A methionine in a surface loop, followed directly by a second one, marks the site a nanobody is set against here. The target is an archaeal protein with a thioredoxin-like fold.

Target sequence: MKIEVFHSDPPCKKCQKSSEIAKKVAEEFEDITVEDFGPNDGRFDELGIMMTPTTVIEEQILKQGGVPREEEVRKAIQKFKGD

Starting nanobody: EVQLVESGGGLVQAGDSLRLSCTASGRDLSNSADAWFRQAPGKEREFVSVINLPNGIIDYADSVRGRFSISADSAKNTVYLQMNSLKPEDTAVYYCAVRELDSGGQGAFGGDEIHWGQGTQVTVSS

A model of the two together, with the target as the first chain:
């Protein structure tokens, strides 16, 4: 399972917090990869990212233009894992 | 200069459908990502849907997934948001946004502006 966090360059405070939350919650589960992307990455254009921070789980935008709550990240992981 | 005009908003009953349109002028949409955001009174602007026009990738916020559909008509330089099974919770001002995908000099957000429309009001009564 892949979590993608899209951040400004340099990463803003909200961007840093989004990455920290994703990594913290990912540790509660097995086989979760968290990747960070800056605005010069083609992944921004591919997914049409409009605002930062943006959190994506399994190719679906969980939150764009804000920091997700830990509970939102956890529930999204559980949803895709079938738990 | 890019100008975006939203239309199609209005007052409807729960369960009704509406189709919003976002028409660009001053520049075509052929190499852009187009999105809808909405803002209810007292709330932050939230993501609704996005389409990457060159590659056709589409996404939706979970709260609208299965009810809303984004599409484009490149000949008319227009992006649509079809909103079905509307709920009172969908009440908001809906904004169209455009980002150019092949801008130069800086990264996607560095020197490239997101262009916003003026917004169109959608009100869903119970």

Every structure and binding effect below is a model's prediction, and none is an experimental finding. Numbering runs sequentially along each chain, without an antibody numbering scheme.

That methionine is the target's Met50. At the outset, the binder's CDR1, CDR3 and framework gather around it, while CDR2 reaches the target's Asp45, Glu46 and Ile61. All replacements are in the binder, and each variant is built on and compared with the reference, meaning the best design so far.

Problem: A variant combines Asn55 to Tyr, Arg99 to Lys and Ile114 to Val. Asn55 hydrogen-bonds to the backbone of target Glu46. Arg99 bonds to the target backbone at Phe44 and Ile49, pairs with Asp45 and, like Ile114, rests on Met50. Is this a predicted improvement or a regression?

Solution: A large regression, with no reliable binding geometry. Lysine keeps the charge but may be unable to reproduce arginine's fan of hydrogen bonds, though any of the three replacements could be responsible.

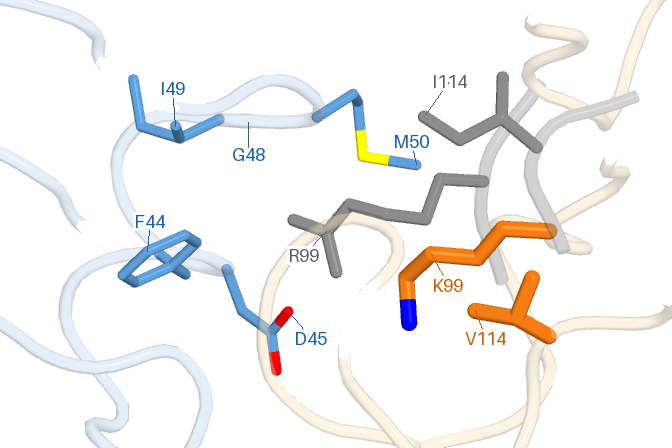
Arg99 to Lys and Ile114 to Val near target Phe44, Asp45 and Met50, with old side chains gray, new ones orange and target residues blue. In every panel, a dashed line is a polar contact in that particular model; the text counts only contacts that most of the models share.

Problem: Asn55 to Arg alters the same Glu46 contact, and Gln106 to Gly removes a side chain that grazes target Asn40. Is the modelled binding tighter or looser?

Solution: Looser. The complex is too uncertain to explain why, although glycine may make CDR3 floppier.

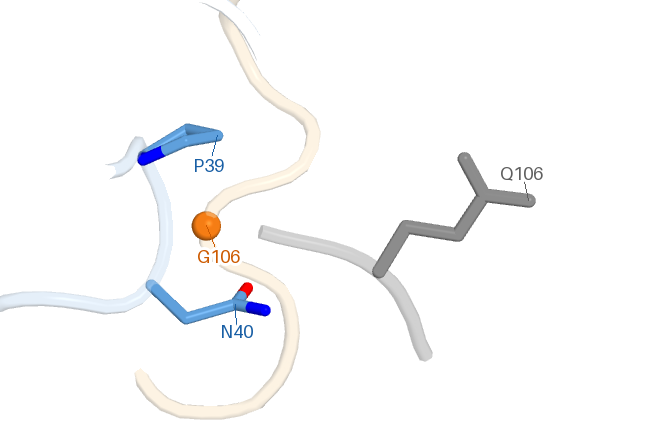
Gln106 to Gly beside target Pro39 and Asn40.

Problem: Ile57 in CDR2 lightly touches target Glu46 and Leu47. What is the predicted binding verdict on Ile57 to Arg?

Solution: Unfavorable: weaker binding. Acidic target residues lie nearby, but no dependable arrangement emerges on this reference, so the cause stays open.

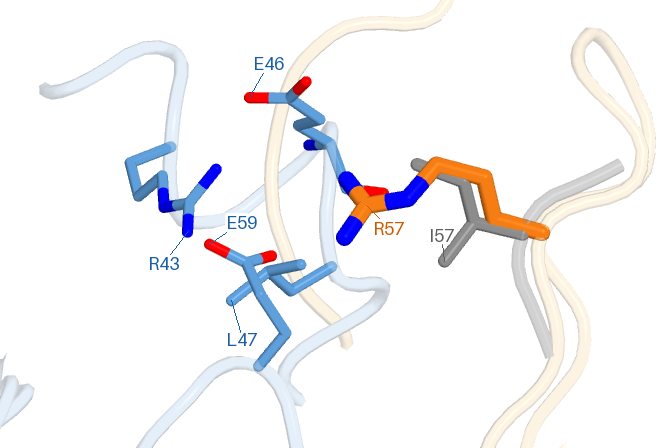
Ile57 to Arg among target Arg43, Glu46, Leu47 and Glu59.

Problem: Arg99 to Lys revisits the partner of target Asp45, and Gly107 to Ile adds bulk where CDR3 brushes target Pro39 and Asn40. Briefly, what happens to computed binding?

Solution: It is impaired, and the binder's placement is uncertain. The recurring lysine is a suspect, but isoleucine could also restrict the loop's bend.

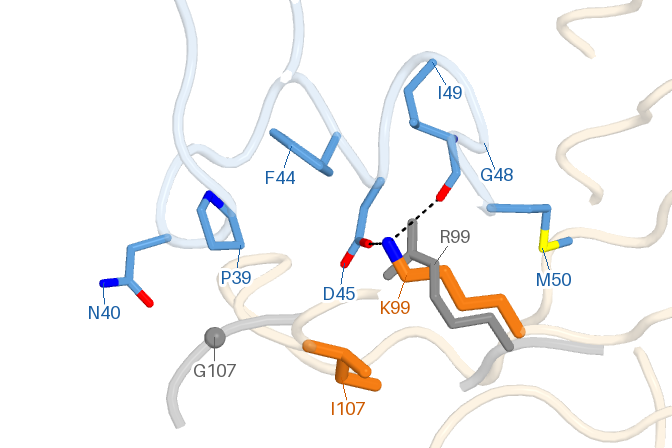
Arg99 to Lys and Gly107 to Ile near target Pro39, Asn40 and Asp45.

Problem: Ala35 and Ile114 both lie against target Met50, while Ala108 has no lasting partner. Would you expect Ala35 to Ile, Ala108 to Tyr and Ile114 to Phe to help engagement?

Solution: No, they should hinder it greatly. No trustworthy complex forms, perhaps because two enlarged side chains crowd the methionine.

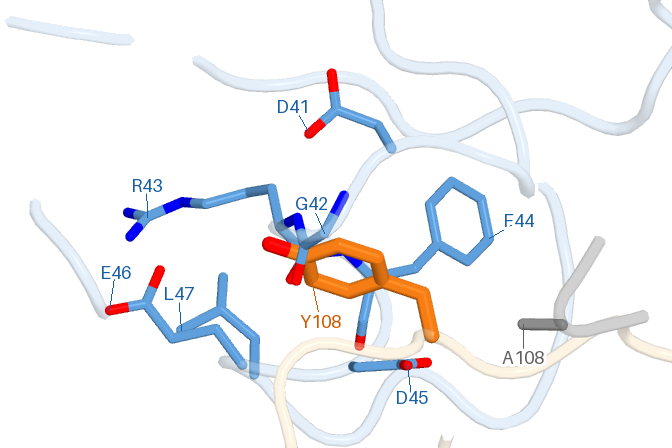
Ala108 to Tyr with the target stretch from Asp41 to Leu47.

Problem: Val98 skims target Met50, and Leu101 sits against target Asp45. Are Val98 to Leu and Leu101 to Asn a predicted improvement or a regression?

Solution: A large regression, without a credible docking. Extra bulk at the base of CDR3 or lost cover over Asp45 might contribute.

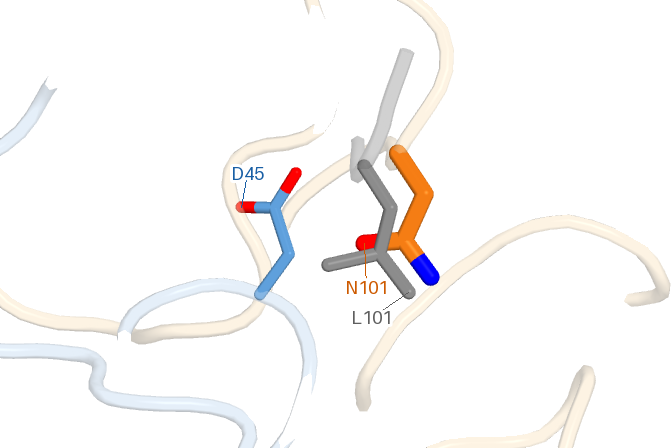
Leu101 to Asn beside target Asp45.

Problem: Val50 to Leu enlarges the binder's contact with target Gly48, and Leu101 to Lys puts a charge by target Asp45. Is the variant modelled as tighter or looser?

Solution: Neither; predicted affinity about matches the reference, which stays. Leu50 only grazes target Leu47, Gly48 and Gln64. Lys101 leans on Asp45 without a salt bridge, so its long chain seems simply to stand in for leucine.

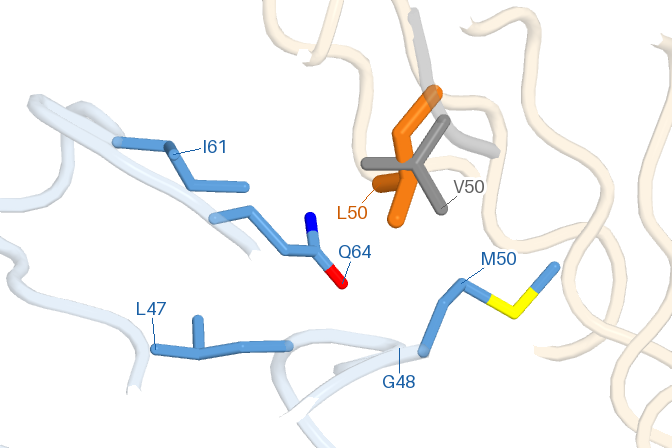
Val50 to Leu near target Leu47, Gly48 and Gln64.

Problem: Val50 to Thr keeps the shape facing target Gly48 but adds a hydroxyl. What is the computed verdict?

Solution: Indifferent: no real change, and valine stays. Threonine hydrogen-bonds to the Gly48 backbone, a gain that may only repay the cost of taking its hydroxyl out of water.

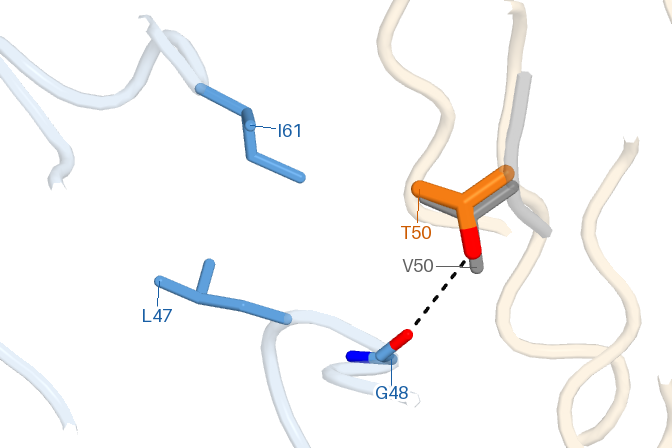
Val50 to Thr near target Leu47, Gly48 and Ile61.

Problem: Asp34 in CDR1 makes only glancing contact with target Met50. Briefly, Asp34 to Ala and predicted binding?

Solution: It improves, and this variant becomes the reference. The contacts do not explain the gain: alanine touches just as lightly, and binder Phe109 even loses packing on target Ile49, Met50 and Met51. Shedding a negative charge near a hydrophobic patch may help.

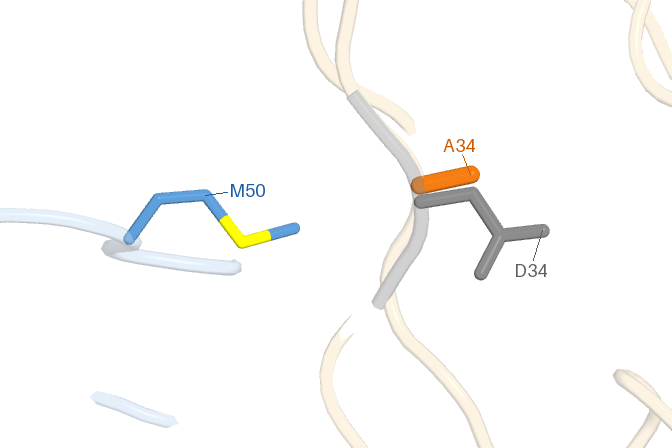
Asp34 to Ala near target Met50.

Problem: Ala33 meets target Gly48, Ile57 meets Glu46, and Phe109 lies on Pro39 and Phe44. Would you expect Ala33 to Pro, Ile57 to Leu and Phe109 to Pro to help engagement?

Solution: No, they should hinder it. Pro33 adds target Met50, Leu57 shifts to Leu47, and Pro109 adds Met51 and Thr52. However, binder Val50 leaves Gly48, and the backbone of binder Asp102 loses its bond to Asp45. The prolines may distort their loops enough to outweigh the added contacts.

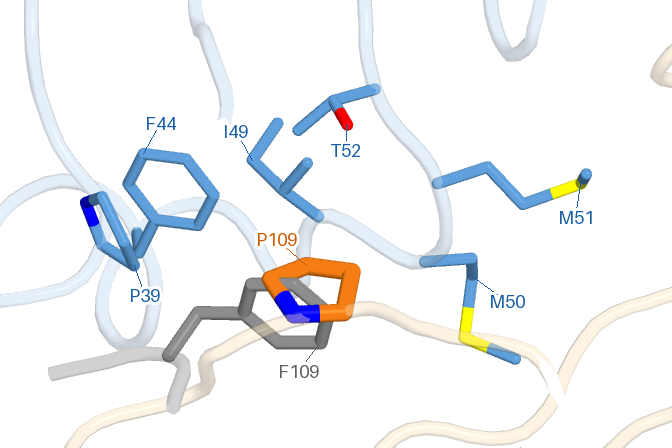
Phe109 to Pro among target Pro39, Phe44, Met51 and Thr52.

Problem: Ala97 to Trp enlarges a residue at the fringe of target Met50, and Leu101 to Lys again changes the neighbor of target Asp45. Is this a predicted improvement or a regression?

Solution: A large regression, with no settled complex. Lys101 was tolerated earlier, so suspicion falls on a tryptophan too big for the space.

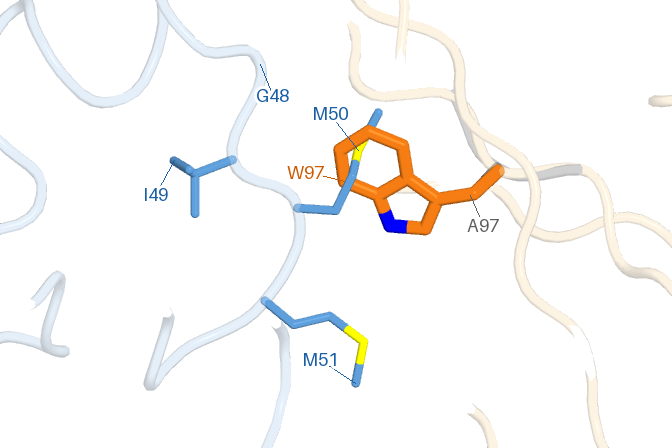
Ala97 to Trp near target Ile49, Met50 and Met51.

Problem: Asn52 bonds to the target backbone at Asp45 and Glu46, Arg99 pairs with Asp45, and Gly110 brushes Pro39. Do Asn52 to Gln, Arg99 to Glu and Gly110 to Glu give tighter or looser modelled binding?

Solution: Much looser, with no convincing fit. Glu99 would face Asp45 with a like charge and could not donate arginine's hydrogen bonds, a plausible cause among several.

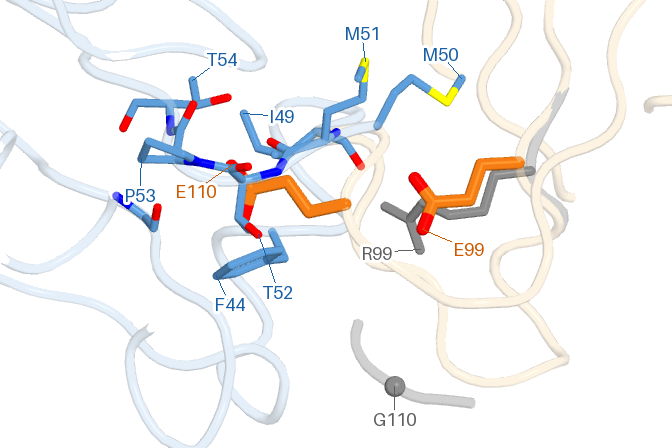
Arg99 to Glu and Gly110 to Glu near target Phe44, Met50 and Thr52.

Problem: In CDR3, Gly104 and Gly111 have no steady partners, and Ala108 just reaches target Asn40. What is the predicted verdict on Gly104 to Ser, Ala108 to Arg and Gly111 to Glu?

Solution: Favorable: stronger binding, and all three enter the reference. Arg108 forms a salt bridge with target Asp9 and a hydrogen bond with Asn40. Glu111 grazes Met50 through Thr52, while Ser104 stays free. Binder Asn55 loses its bond to Glu46. The new charge pair probably helps, though it is not tested alone.

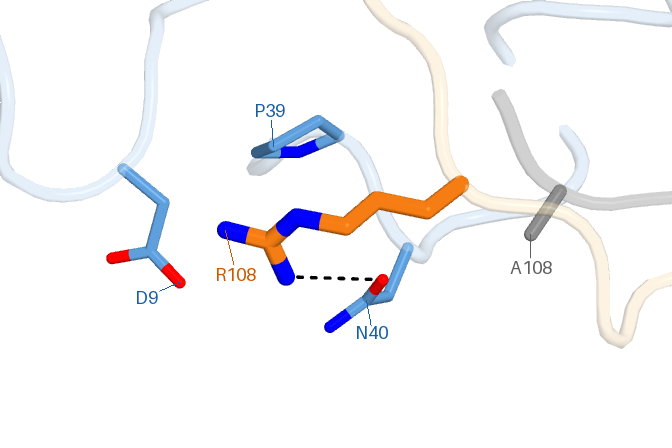
Ala108 to Arg with target Asp9, Pro39 and Asn40.

Problem: Arg99 to His and Arg108 to Leu replace the partners of target Asp45 and Asp9, and Gly105 to Asp adds an acid near target Asn40. Briefly, what happens to computed binding?

Solution: It is badly impaired, and no placement is reliable. Trading two positive charges for a negative one probably suits this acidic surface poorly.

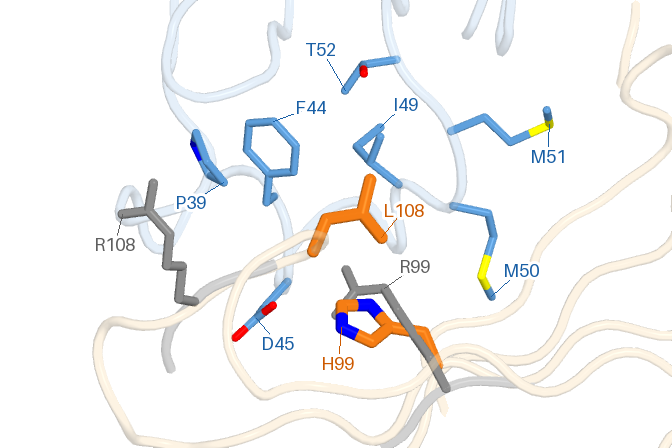
Arg99 to His and Arg108 to Leu near target Pro39, Phe44 and Asp45.

Problem: Asn55 now scarcely touches target Glu46, while Ile57 rests against it. Would you expect Asn55 to Arg together with Ile57 to Arg to help engagement?

Solution: Yes, they should help, and both are kept. Arg57 lies along target Glu46 and Leu47 and holds Glu59 by a salt bridge and a backbone hydrogen bond, despite nearing target Arg43. Arg55 finds no stable partner. Both replacements appeared in weaker variants earlier, so the benefit seems to depend on their pairing or on the changed reference.

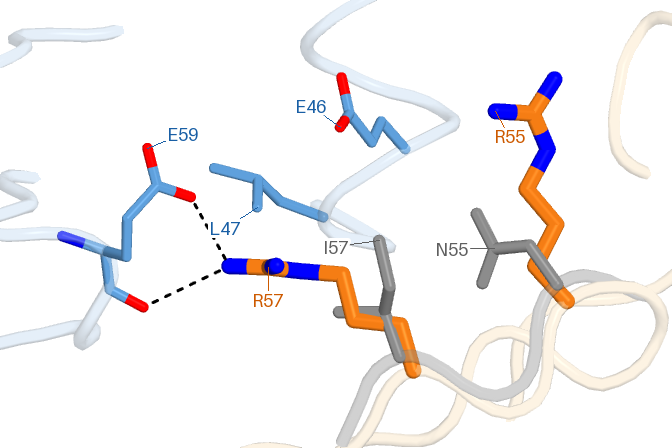
Asn55 to Arg and Ile57 to Arg near target Glu46, Leu47 and Glu59.

Problem: Asn52 to Thr shortens the residue bonded to the target backbone at Asp45 and Glu46, and Ile114 to Val trims a contact with target Met50. Is this a predicted improvement or a regression?

Solution: An improvement, and the new reference. Thr52 of the binder gives up those bonds and only skims Asp45 through Gly48. Val114 still meets Met50, and binder Ala33 regains contact with Gly48. Smaller side chains may let the surfaces settle together, though neither can be credited alone.

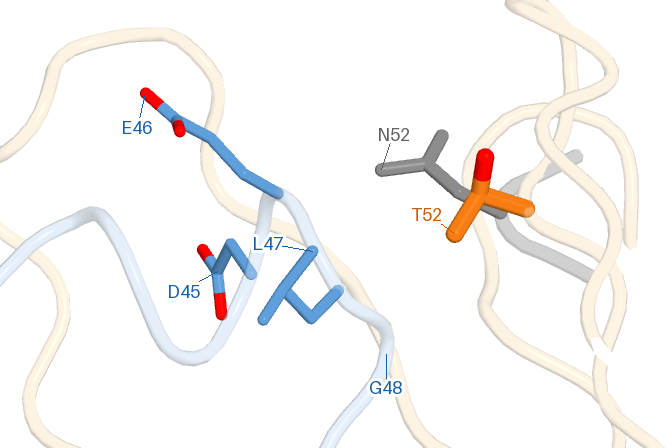
Asn52 to Thr beside target Asp45 through Gly48.

Problem: Ala33 touches target Gly48, Ala35 touches Met50, and Gly105 is free. Do Ala33 to Tyr, Ala35 to Ile and Gly105 to Leu give tighter or looser predicted binding?

Solution: Much looser. Tyr33 spreads over target Asp45 and Gly48 through Met50, bonding to the Ile49 backbone. Ile35 stays on Met50, and Leu105 brushes Pro39 and Asp45. Yet binder Arg99 loses both backbone bonds and binder Phe37 leaves Met50, suggesting that the added bulk displaces more valuable contacts.

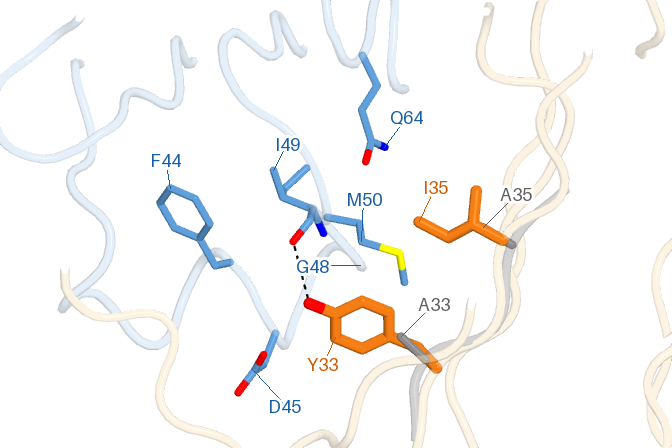
Ala33 to Tyr and Ala35 to Ile around target Gly48, Ile49 and Met50.

Problem: Asp59 lies against target Gln60 and Ile61 and bonds to the Ile61 backbone. Glu111 now rests on target Met51 and hydrogen-bonds to the side chain and backbone of Thr52. What is the computed verdict on Asp59 to Ser and Glu111 to Asn?

Solution: Strongly unfavorable: much weaker binding. Ser59 merely touches Ile61, and Asn111 loses steady contact. Binder Arg57 and Arg108 also lose hydrogen bonds. The shorter side chains probably cannot reach their partners, loosening both sides of the interface.

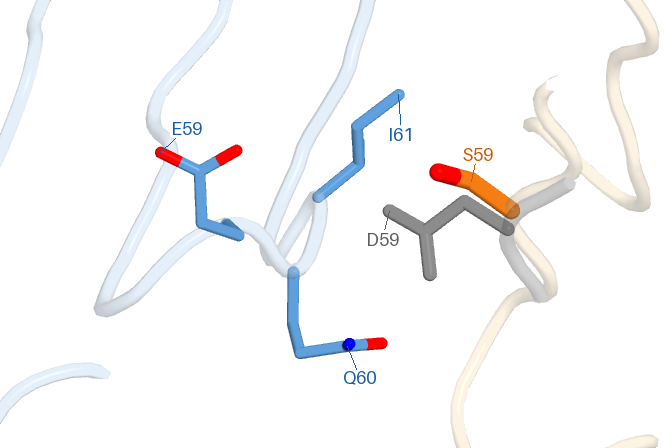
Asp59 to Ser near target Glu59, Gln60 and Ile61.

Problem: Val50 to Asn puts an amide in place of the nonpolar contact with target Gly48. Briefly, what happens to predicted binding?

Solution: Little or nothing, so valine remains. Asn50 bonds to the target backbone at Leu47 and Gly48, but binder Arg57 loses its salt bridge and Phe109 leaves target Thr52. Gains and losses appear to cancel.

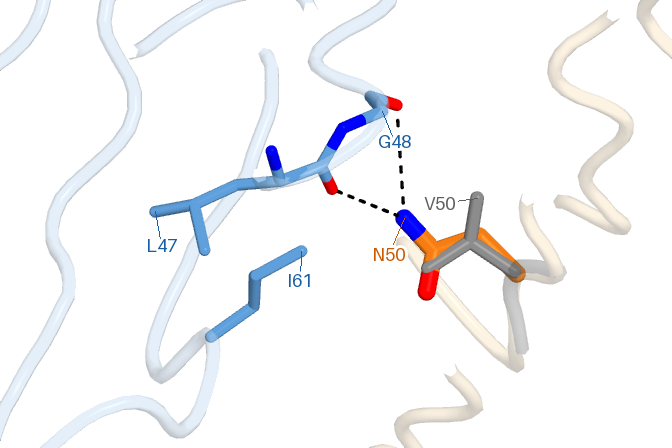
Val50 to Asn near target Leu47, Gly48 and Ile61.

The best design overall carries Asp34 to Ala, Asn52 to Thr, Asn55 to Arg, Ile57 to Arg, Gly104 to Ser, Ala108 to Arg, Gly111 to Glu and Ile114 to Val. It is predicted to bind far better than the start, with a confidently modelled interface.

Final nanobody: EVQLVESGGGLVQAGDSLRLSCTASGRDLSNSAAAWFRQAPGKEREFVSVITLPRGRIDYADSVRGRFSISADSAKNTVYLQMNSLKPEDTAVYYCAVRELDSSGQGRFGEDEVHWGQGTQVTVSS

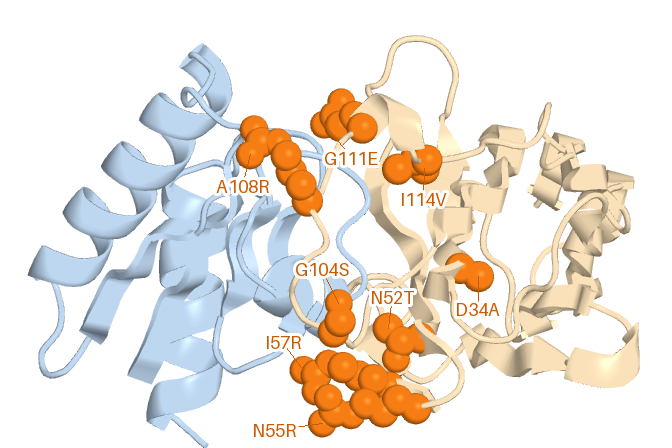
The final complex, with the target pale blue, the binder pale orange and the changed side chains as orange spheres.

The predictions favor a snug hydrophobic setting for target Met50 and Met51: small binder residues at 33, 35 and 114, with aromatic Phe37, Phe109 and Trp116 around them. Framework Phe47 covers target Ile61 and Gln64. Around this core, they favor arginines at binder positions 99, 108 and 57, facing target Asp45, Asp9 and Glu59, though the benefit at 57 depends on context. Acids belong where they have partners: binder Asp59 at the Ile61 backbone, Glu111 at Thr52 and Asp62 at Lys79.

Binder position 50 accepts several modest side chains without predicted gain. The changes to avoid, all judged from combined replacements, are losing Arg99, shortening Asp59 and Glu111, putting prolines at 33 and 109, and adding bulk around the target's Met50.